An arginine on a loop near the start of the target chain offered a binder several things at once: a positive charge, hydrogen-bond donors and a long flank to lean against. Beside it lay a helical surface where histidines and other basic residues mingled with small and hydrophobic ones. The target was an Imm-5-like domain-containing protein, possibly a single domain of it.

Target sequence: MRDIRFVAEHRGGLLKKEDHCLLMNWACDCAEHVFPLYGDIKDLRVKKAISAGRDWAEGIAPVGDAIKAAREVHSAAGESTDSLFAVIARSAGHAAATAHMADHCVGAAGYALKAVRIAGKAVDEERKWQDDKLSLKVRELVLSAREMKRI

We begin with this helical minibinder of 78 residues: HELSPAEIYLERNRAYFEELSKSPPEEFAAFVREFDGEPDEDEQLEIEGYAAFEAGDEERFRELMEEERRVLRRLAAQ

Structure prediction before any mutation:
């Protein structure tokens, strides 16, 4: 069942545009934070997903750009045999997909935690970092959704 | 006359679909399946509504958006 709190106002949901943009930027923060675990990311589709998401949140790019970038980086994840790269790419894809449906921000965060786990790093410390980055305006919304999904 | 809530919803969806317009409807449908899996009732109506919008089928577009609005209002009432 879809969580109406993450459905944009223009689609009949409860999420105001300002909060939707805060969730997009948070999703992008979560995804980018784990890029260094892989090192030098050569596939430009990863960074393009993040720039498309941030440009959308700034109102300078249409949602269609973010959707296209999300699909492209999703393909990059599917093409890869490197599990750490694939998870980082899926995090970036869900960050960009947040433009269409904001609950993807939780997915971006979840894949970032998975990247941390694969890299053998402290997942609980990363989760705390992610939660601390949340704007107060959307913190209760995201934390409650993370609890329901156990991420 | 003031616009009704349903008319406001419709005009917001026009603006939104104009932002989608660089993606063909089939590519938008593929995106939804890739990231959300099988479309929920509201997502299926969004997919069909965007296809009607891009085809210029105003009557079908309005019909689908009104139905989607009813679905989402039911979810909000739960």
């Amino acid at each position: 069942m879809r969580d109406i709190r993450f459905v944009a106002e223009h689609r009949g949901g409860l999420l105001k545009k300002e909060d939707h943009c805060l969730l997009m930027n948070w999703a992008c923060d979560c995804a980018e934070h784990v890029f260094p675990l892989y090192g030098d990311i050569k596939d430009l589709r990863v960074k393009k997903a993040i720039s498309a998401g941030r440009d959308w949140a700034e109102g300078i790019a249409p949602v269609g750009d973010a959707i296209k970038a999300a699909r492209e980086v999703h393909s990059a994840a599917g093409e890869s045999t490197d599990s750490l790269f694939a998870v980082i790419a899926r995090s970036a894809g869900h960050a960009a997909a947040t433009a269409h449906m904001a609950d993807h921000c939780v997915g971006a965060a979840g894949y970032a935690l998975k990247a941390v786990r694969i890299a053998g790093k402290a997942v609980d410390e990363e989760r705390k970092w992610q939660d601390d980055k949340l704007s107060l305006k959307v913190r209760e919304l995201v934390l409650s959704a993370r609890e329901m999904k156990r991420i | 006359h003031e616009l009704s809530p349903a008319e406001i919803y419709l005009e917001r969806n026009r603006a939104y679909f104009e932002e989608l317009s660089k993606s063909p409807p089939e590519e938008f449908a593929a995106f939804v399946r890739e990231f959300d899996g099988e479309p929920d009732e509201d997502e299926q109506l969004e997919i069909e509504g965007y296809a009607a919008f891009e085809a210029g089928d105003e009557e079908r577009f309005r019909e689908l958006m009104e139905e989607e609005r009813r679905v989402l209002r039911r979810l909000a009432a739960q």

Every structure and outcome here was computed from models of the interface, and none was measured. That arginine was the target's R11, and the binder surrounded it with Y9, N13, E46 and E68, while its F28, F31 and F35 lay along the target's helices. Each mutant was made from the best design so far, the working design, and compared with it.

## Position 30

Under A to P at position 30, the interface was predicted to become far weaker. The alanine, in the binder's second helix, had only grazed the target's R71, and the mutant could not be placed reliably. Proline lacks the backbone hydrogen a helix needs, so it may have distorted the segment carrying the binder's F31 and F35.

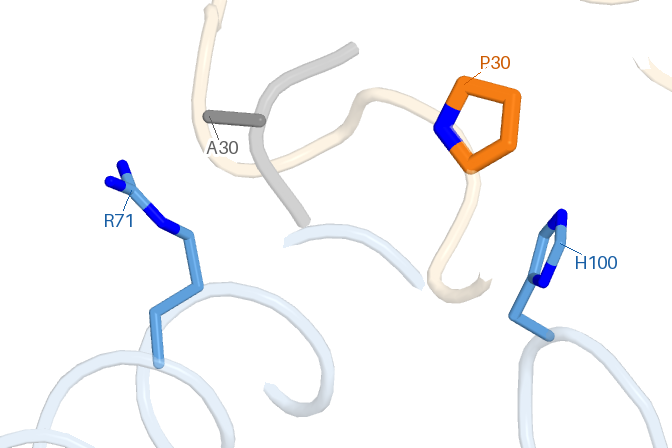
A to P at position 30, laid onto the earlier pose near the target's R71 and H100, with the old side chain gray, the new one orange and target residues blue. These views use one predicted model apiece and draw its polar contacts as dashes; some don't hold up in repeat predictions, and the text doesn't count them.

## Position 16

Looking at Y to F at position 16, the predicted binding verdict was neutral. This first-helix ring still rested against the target's H10 and V63 and now reached H100, though the binder's Y9 lost its hydrogen bond to the target's R11 backbone. The hydroxyl seemed dispensable here, and the working design kept its tyrosine.

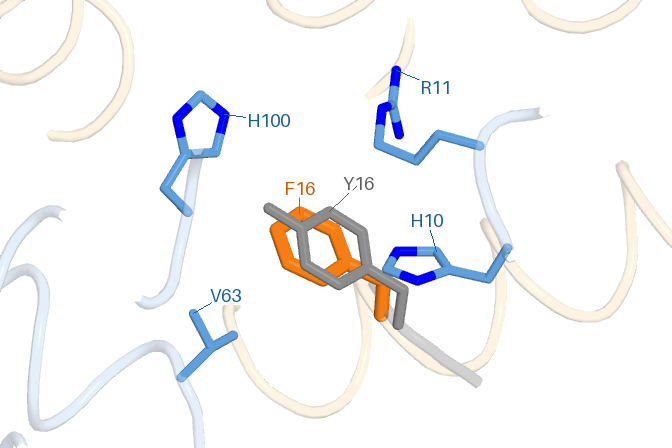
Y to F at position 16, with the target's H10, R11, V63 and H100.

## Positions 27, 43 and 65

Together, E to D at position 27, E to A at position 43 and M to Y at position 65 pushed predicted binding downward. Position 27 stayed marginal, and the new tyrosine only brushed the target's H10. The alanine gave up a salt bridge to the target's R2, a plausible cost, although the three changes could not be separated.

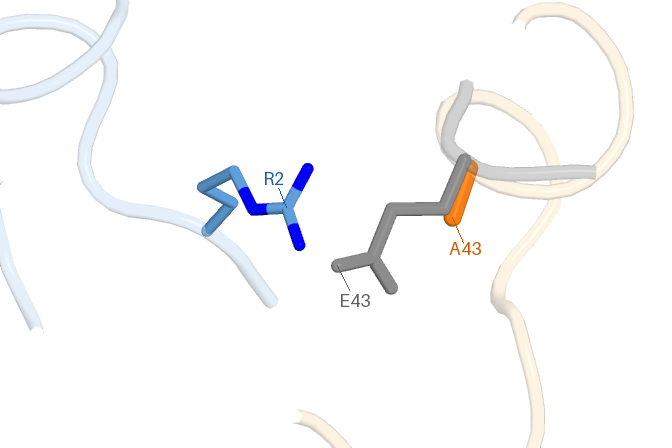
E to A at position 43, with the target's R2.

## Position 34

For E to L at position 34, the computed call was no real difference. Leucine kept the second helix in contact with the target's H74 but could not form the salt bridge to R71. The binder's E27 took over that pairing, perhaps offsetting the loss. The change was not kept.

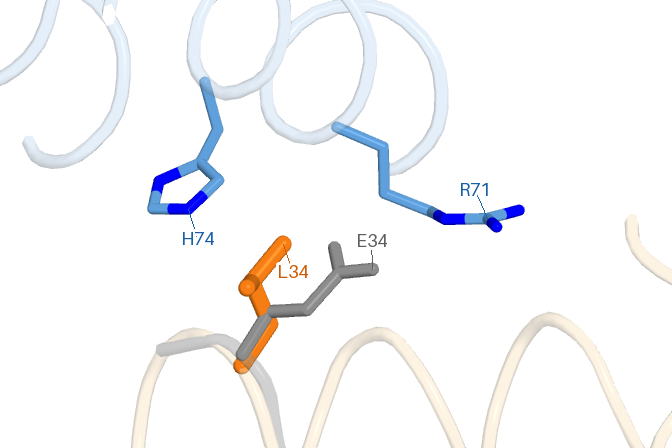
E to L at position 34, with the target's R71 and H74.

## Position 17

The mutant with F to L at position 17 was predicted to be less able to bind. The phenylalanine, in the first helix, had just skimmed the target's R11, and leucine made no lasting contact. The binder's E27 even gained a salt bridge to the target's R71, so the contacts did not explain the decline.

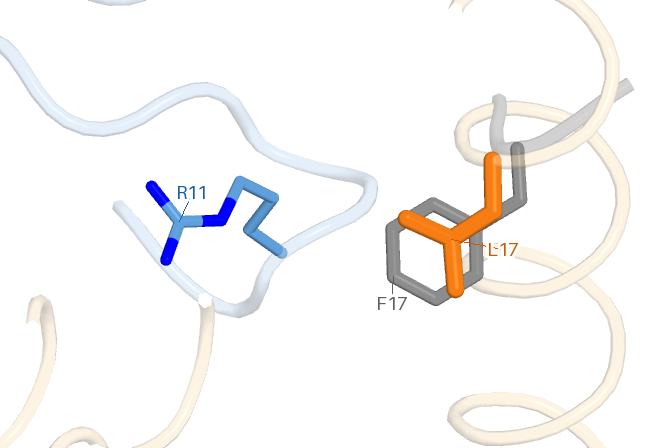
F to L at position 17, with the target's R11.

## Position 23

Under S to R at position 23, the modelled interface became weaker. Serine, in the loop after the first helix, had hardly reached the target's G64. Arginine lay against both G64 and K68, but that put its positive charge beside the lysine's, and repulsion probably outweighed the added contact.

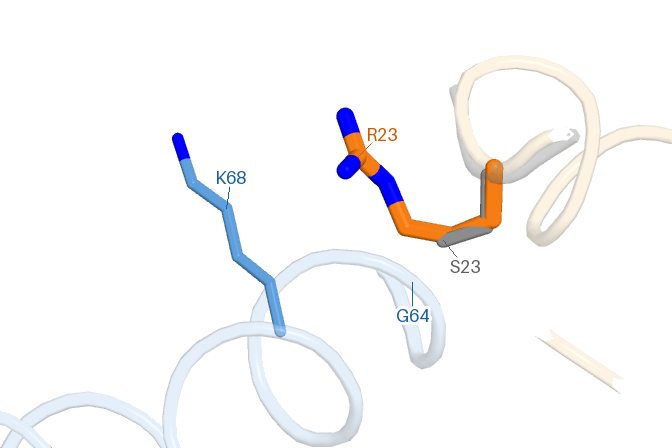
S to R at position 23, with the target's G64 and K68.

## Positions 9, 16 and 34

Looking at Y to H at position 9, Y to L at position 16 and E to D at position 34, the predicted verdict was strongly unfavorable. The original residues had engaged the target at R11 and G12, at H10 and V63, and at R71 and H74, respectively. All three replacements were smaller and may have fallen short, but no dependable pose emerged and none could be singled out.

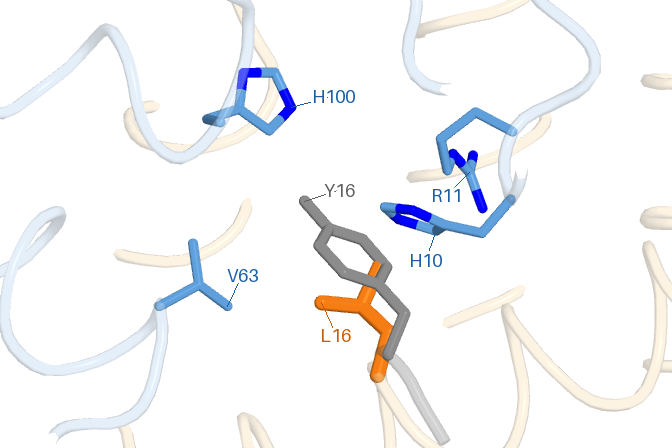
Y to L at position 16, laid onto the earlier pose near the target's H10, R11, V63 and H100.

## Position 17 again

Basically, F to I at position 17 pushed predicted binding sharply downward. Like leucine, isoleucine lost the faint touch on the target's R11, and a new hydrogen bond from the binder's Y16 to the target's H100 did not compensate. With both aliphatic replacements faring poorly, one inference was that the ring supported the binder's own structure.

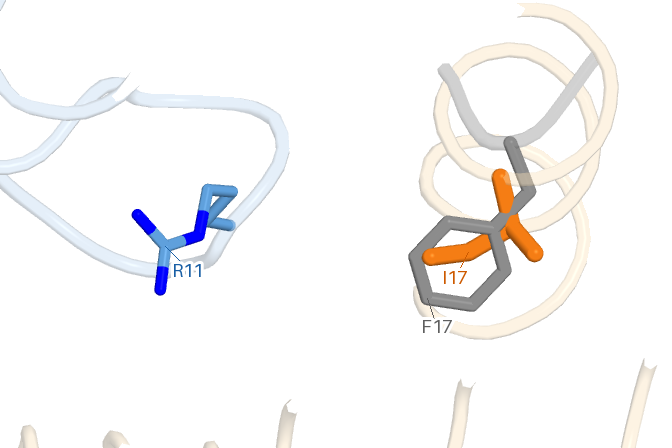
F to I at position 17, with the target's R11.

## Position 42

For D to Y at position 42, the computed call was better. The aspartate, in the third helix, had formed a salt bridge with the target's R2. Tyrosine instead hydrogen-bonded to R11 and settled against M101. Methionine suits an aromatic ring, and the binder's E43 remained to pair with the target's R2, so the trade apparently paid. This mutant became the working design.

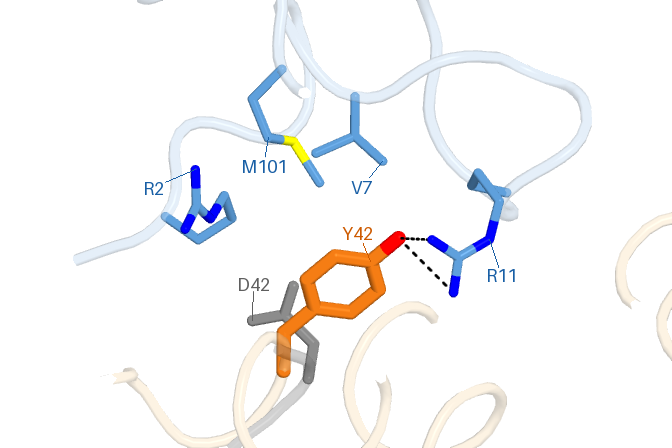
D to Y at position 42, with the target's R2, V7, R11 and M101.

## Position 72

The mutant with L to E at position 72 was expected to be far less able to bind. Leucine, in the fourth helix, had sat against the target's G12, whereas glutamate only hovered near that residue and I4, V7, R11 and G13. A hydrophobic contact had probably been exchanged for a charge with no firm partner.

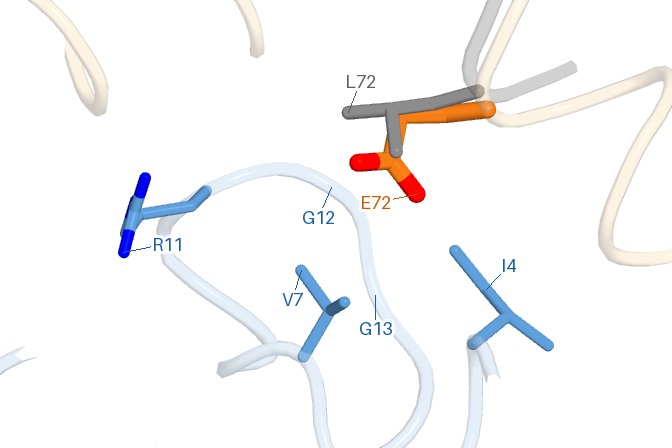
L to E at position 72, with the target's I4, V7, R11, G12 and G13.

## Position 46

Under E to D at position 46, the interface was predicted to become stronger. The shorter acid in the third helix kept its salt bridge to the target's R11 but withdrew from H100, while the binder's Y42 lost its hydrogen bond to the target's R11. The binder's Y16 now leaned on the target's H100 and hydrogen-bonded to it. That bond had also appeared in poorer mutants, so the benefit may have come from the overall fit. The change joined Y42 in the working design.

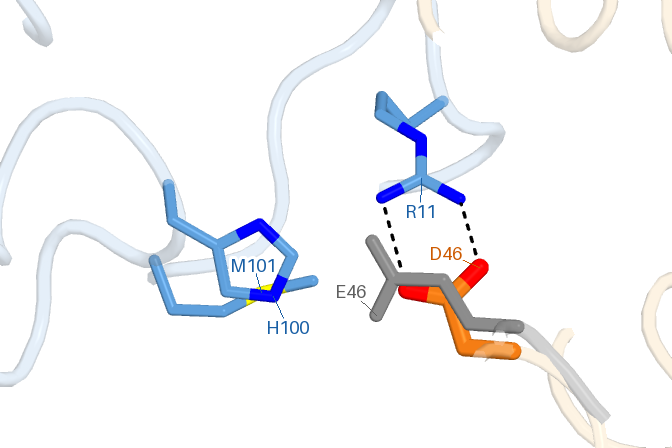
E to D at position 46, with the target's R11, H100 and M101.

## Positions 12, 20 and 23

Looking at R to N at position 12, L to M at position 20 and S to V at position 23, the predicted verdict was favorable. Asparagine stayed against the target's H10 and added a hydrogen bond to its backbone. Methionine kept contact with the target's I67 but left V63. Valine nestled against the target's G64, I67 and K68, without the charge arginine had brought. Elsewhere, the backbone of the binder's K22 bonded to the target's K68, and its E68 lost a salt bridge to the target's R11. No change could claim sole credit, and all three were carried forward.

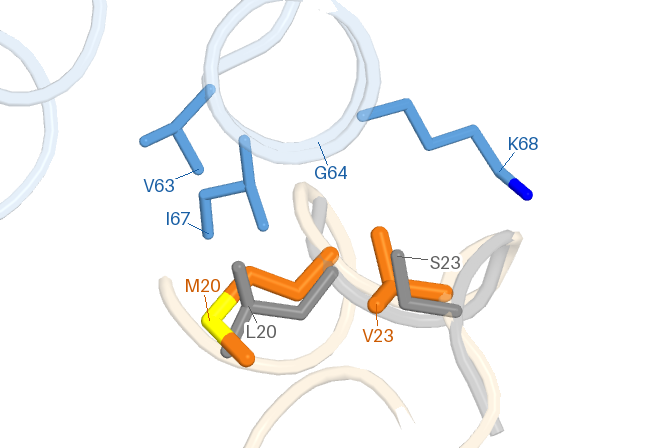
L to M at position 20 and S to V at position 23, with the target's V63, G64, I67 and K68.

## Positions 16, 20 and 36

Together, Y to G at position 16, M to L at position 20 and D to Q at position 36 pushed predicted binding steeply downward. Glycine abandoned the target's R11, V63 and H100, and leucine only grazed I67. Glutamine kept a hydrogen bond to the target's H104 but lost the salt bridge to R2. Replacing a well-seated ring with helix-loosening glycine was the likeliest cause, though it was not tested alone.

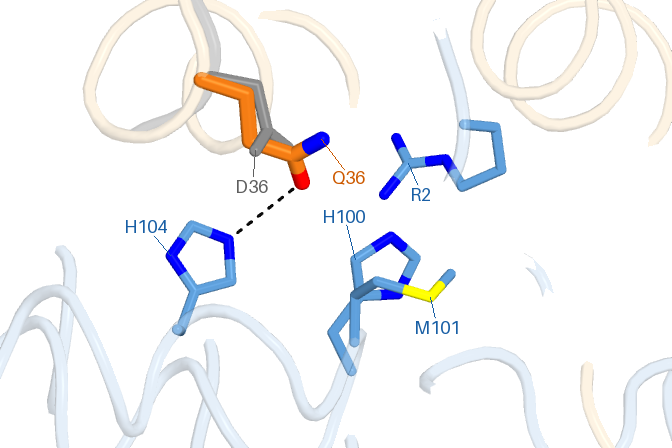
D to Q at position 36, with the target's R2, H100, M101 and H104.

## Position 36

For D to S at position 36, the computed call was about the same. Serine, in the second helix, surrendered the bonds to the target's R2 and H104. The binder's D40 and Y42 engaged the target's R2 instead, possibly making up the difference. The working design kept its aspartate.

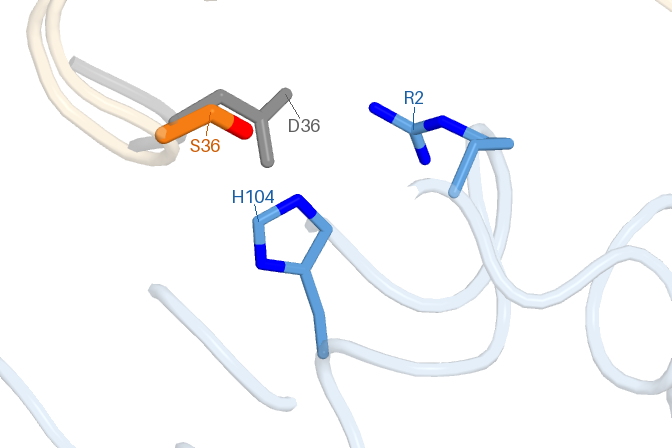
D to S at position 36, with the target's R2 and H104.

## Position 76

The mutant with A to T at position 76 was predicted to bind about as well as before. Threonine, near the end of the fourth helix, reached the target's I4, which alanine had only brushed. This peripheral contact seemed to add little, and the change was set aside.

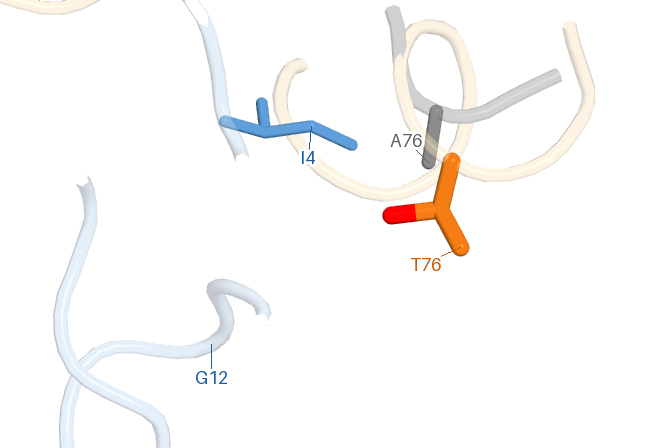
A to T at position 76, with the target's I4 and G12.

## Positions 20, 23 and 30

Under M to E at position 20, V to E at position 23 and A to N at position 30, the modelled interface became far weaker. The binder's E20 left the target's I67 for hydrogen bonds to the V63 and G64 backbone. Its E23 still touched the target's I67 and K68 and gained a salt bridge to R71, while position 30 stayed marginal. The binder's E19 and K22 lost backbone hydrogen bonds. Charges beside a hydrophobic patch may have cost more than they earned, but the changes were not isolated.

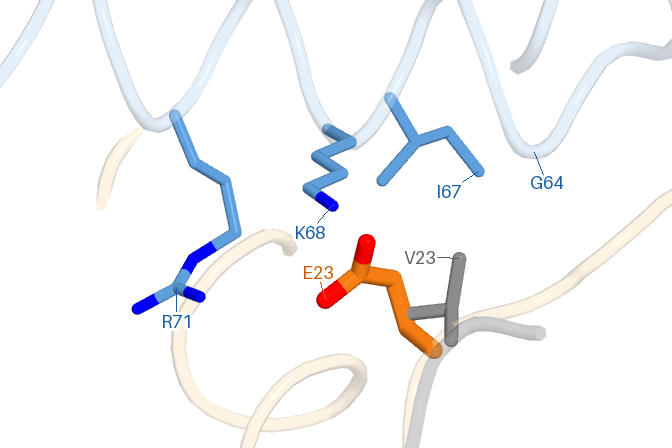
V to E at position 23, with the target's G64, I67, K68 and R71.

## Position 27

Looking at E to H at position 27, the predicted verdict was strongly unfavorable. The glutamate, early in the second helix, had scarcely touched the target's R71, yet the mutant had no trustworthy pose. Losing negative charge near a basic surface might have mattered, though the contacts could not establish that.

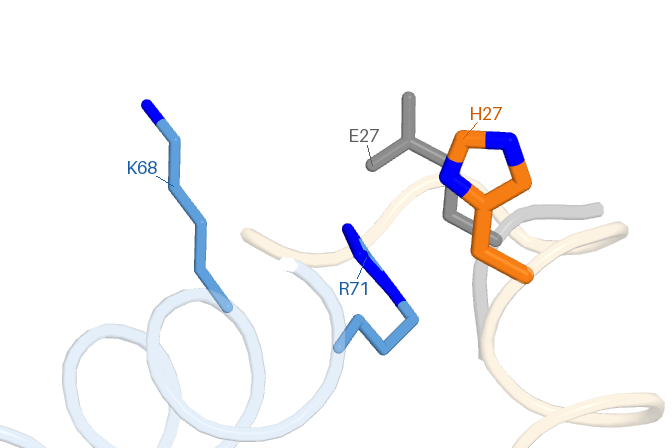
E to H at position 27, laid onto the earlier pose near the target's K68 and R71.

## The overall best design

The best design carried N12, M20, V23, Y42 and D46. It was predicted to bind far better than the starting design, with a confidently modelled interface.

Its sequence: HELSPAEIYLENNRAYFEEMSKVPPEEFAAFVREFDGEPDEYEQLDIEGYAAFEAGDEERFRELMEEERRVLRRLAAQ

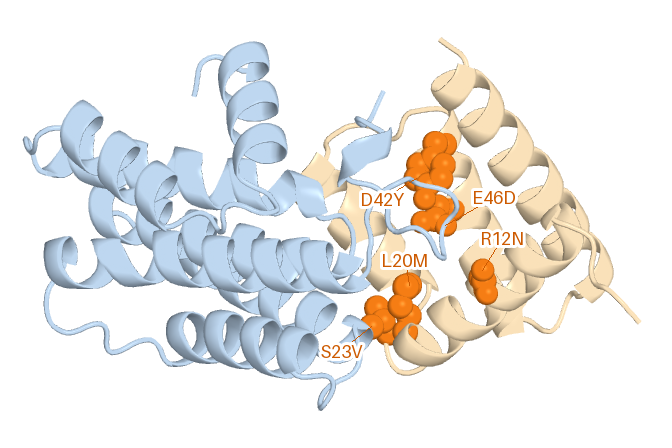
The whole final complex, with the target pale blue, the binder pale orange and the side chains that differ from the start as orange spheres.

So what did this target want? The predictions favored aromatic side chains across its surface: Y9 against the target's R11 and G12, Y16 between its V63 and H100, and Y42 on its M101. The binder's F28, F31 and F35 covered the target's helices throughout, though they were never varied. The models also favored uncharged, hydrophobic residues at positions 20 and 23, beside the target's I67, and leucine at position 72, against its G12.

Among polar residues, the predictions favored a short acid at position 46 for the target's R11, and retained N13 beside R11, N12 at the H10 backbone and E43 for R2. The acids at positions 34 and 36 could each be replaced, apparently because neighbors stepped in.

The models argued against proline in the second helix, a positive charge beside the target's K68 and glutamate at position 72. More tentatively, they disfavored losing the ring at position 16 or placing acids at positions 20 and 23. They also favored leaving the binder's F17 and E27 in place, since even residues that hardly met the target could matter greatly to predicted binding.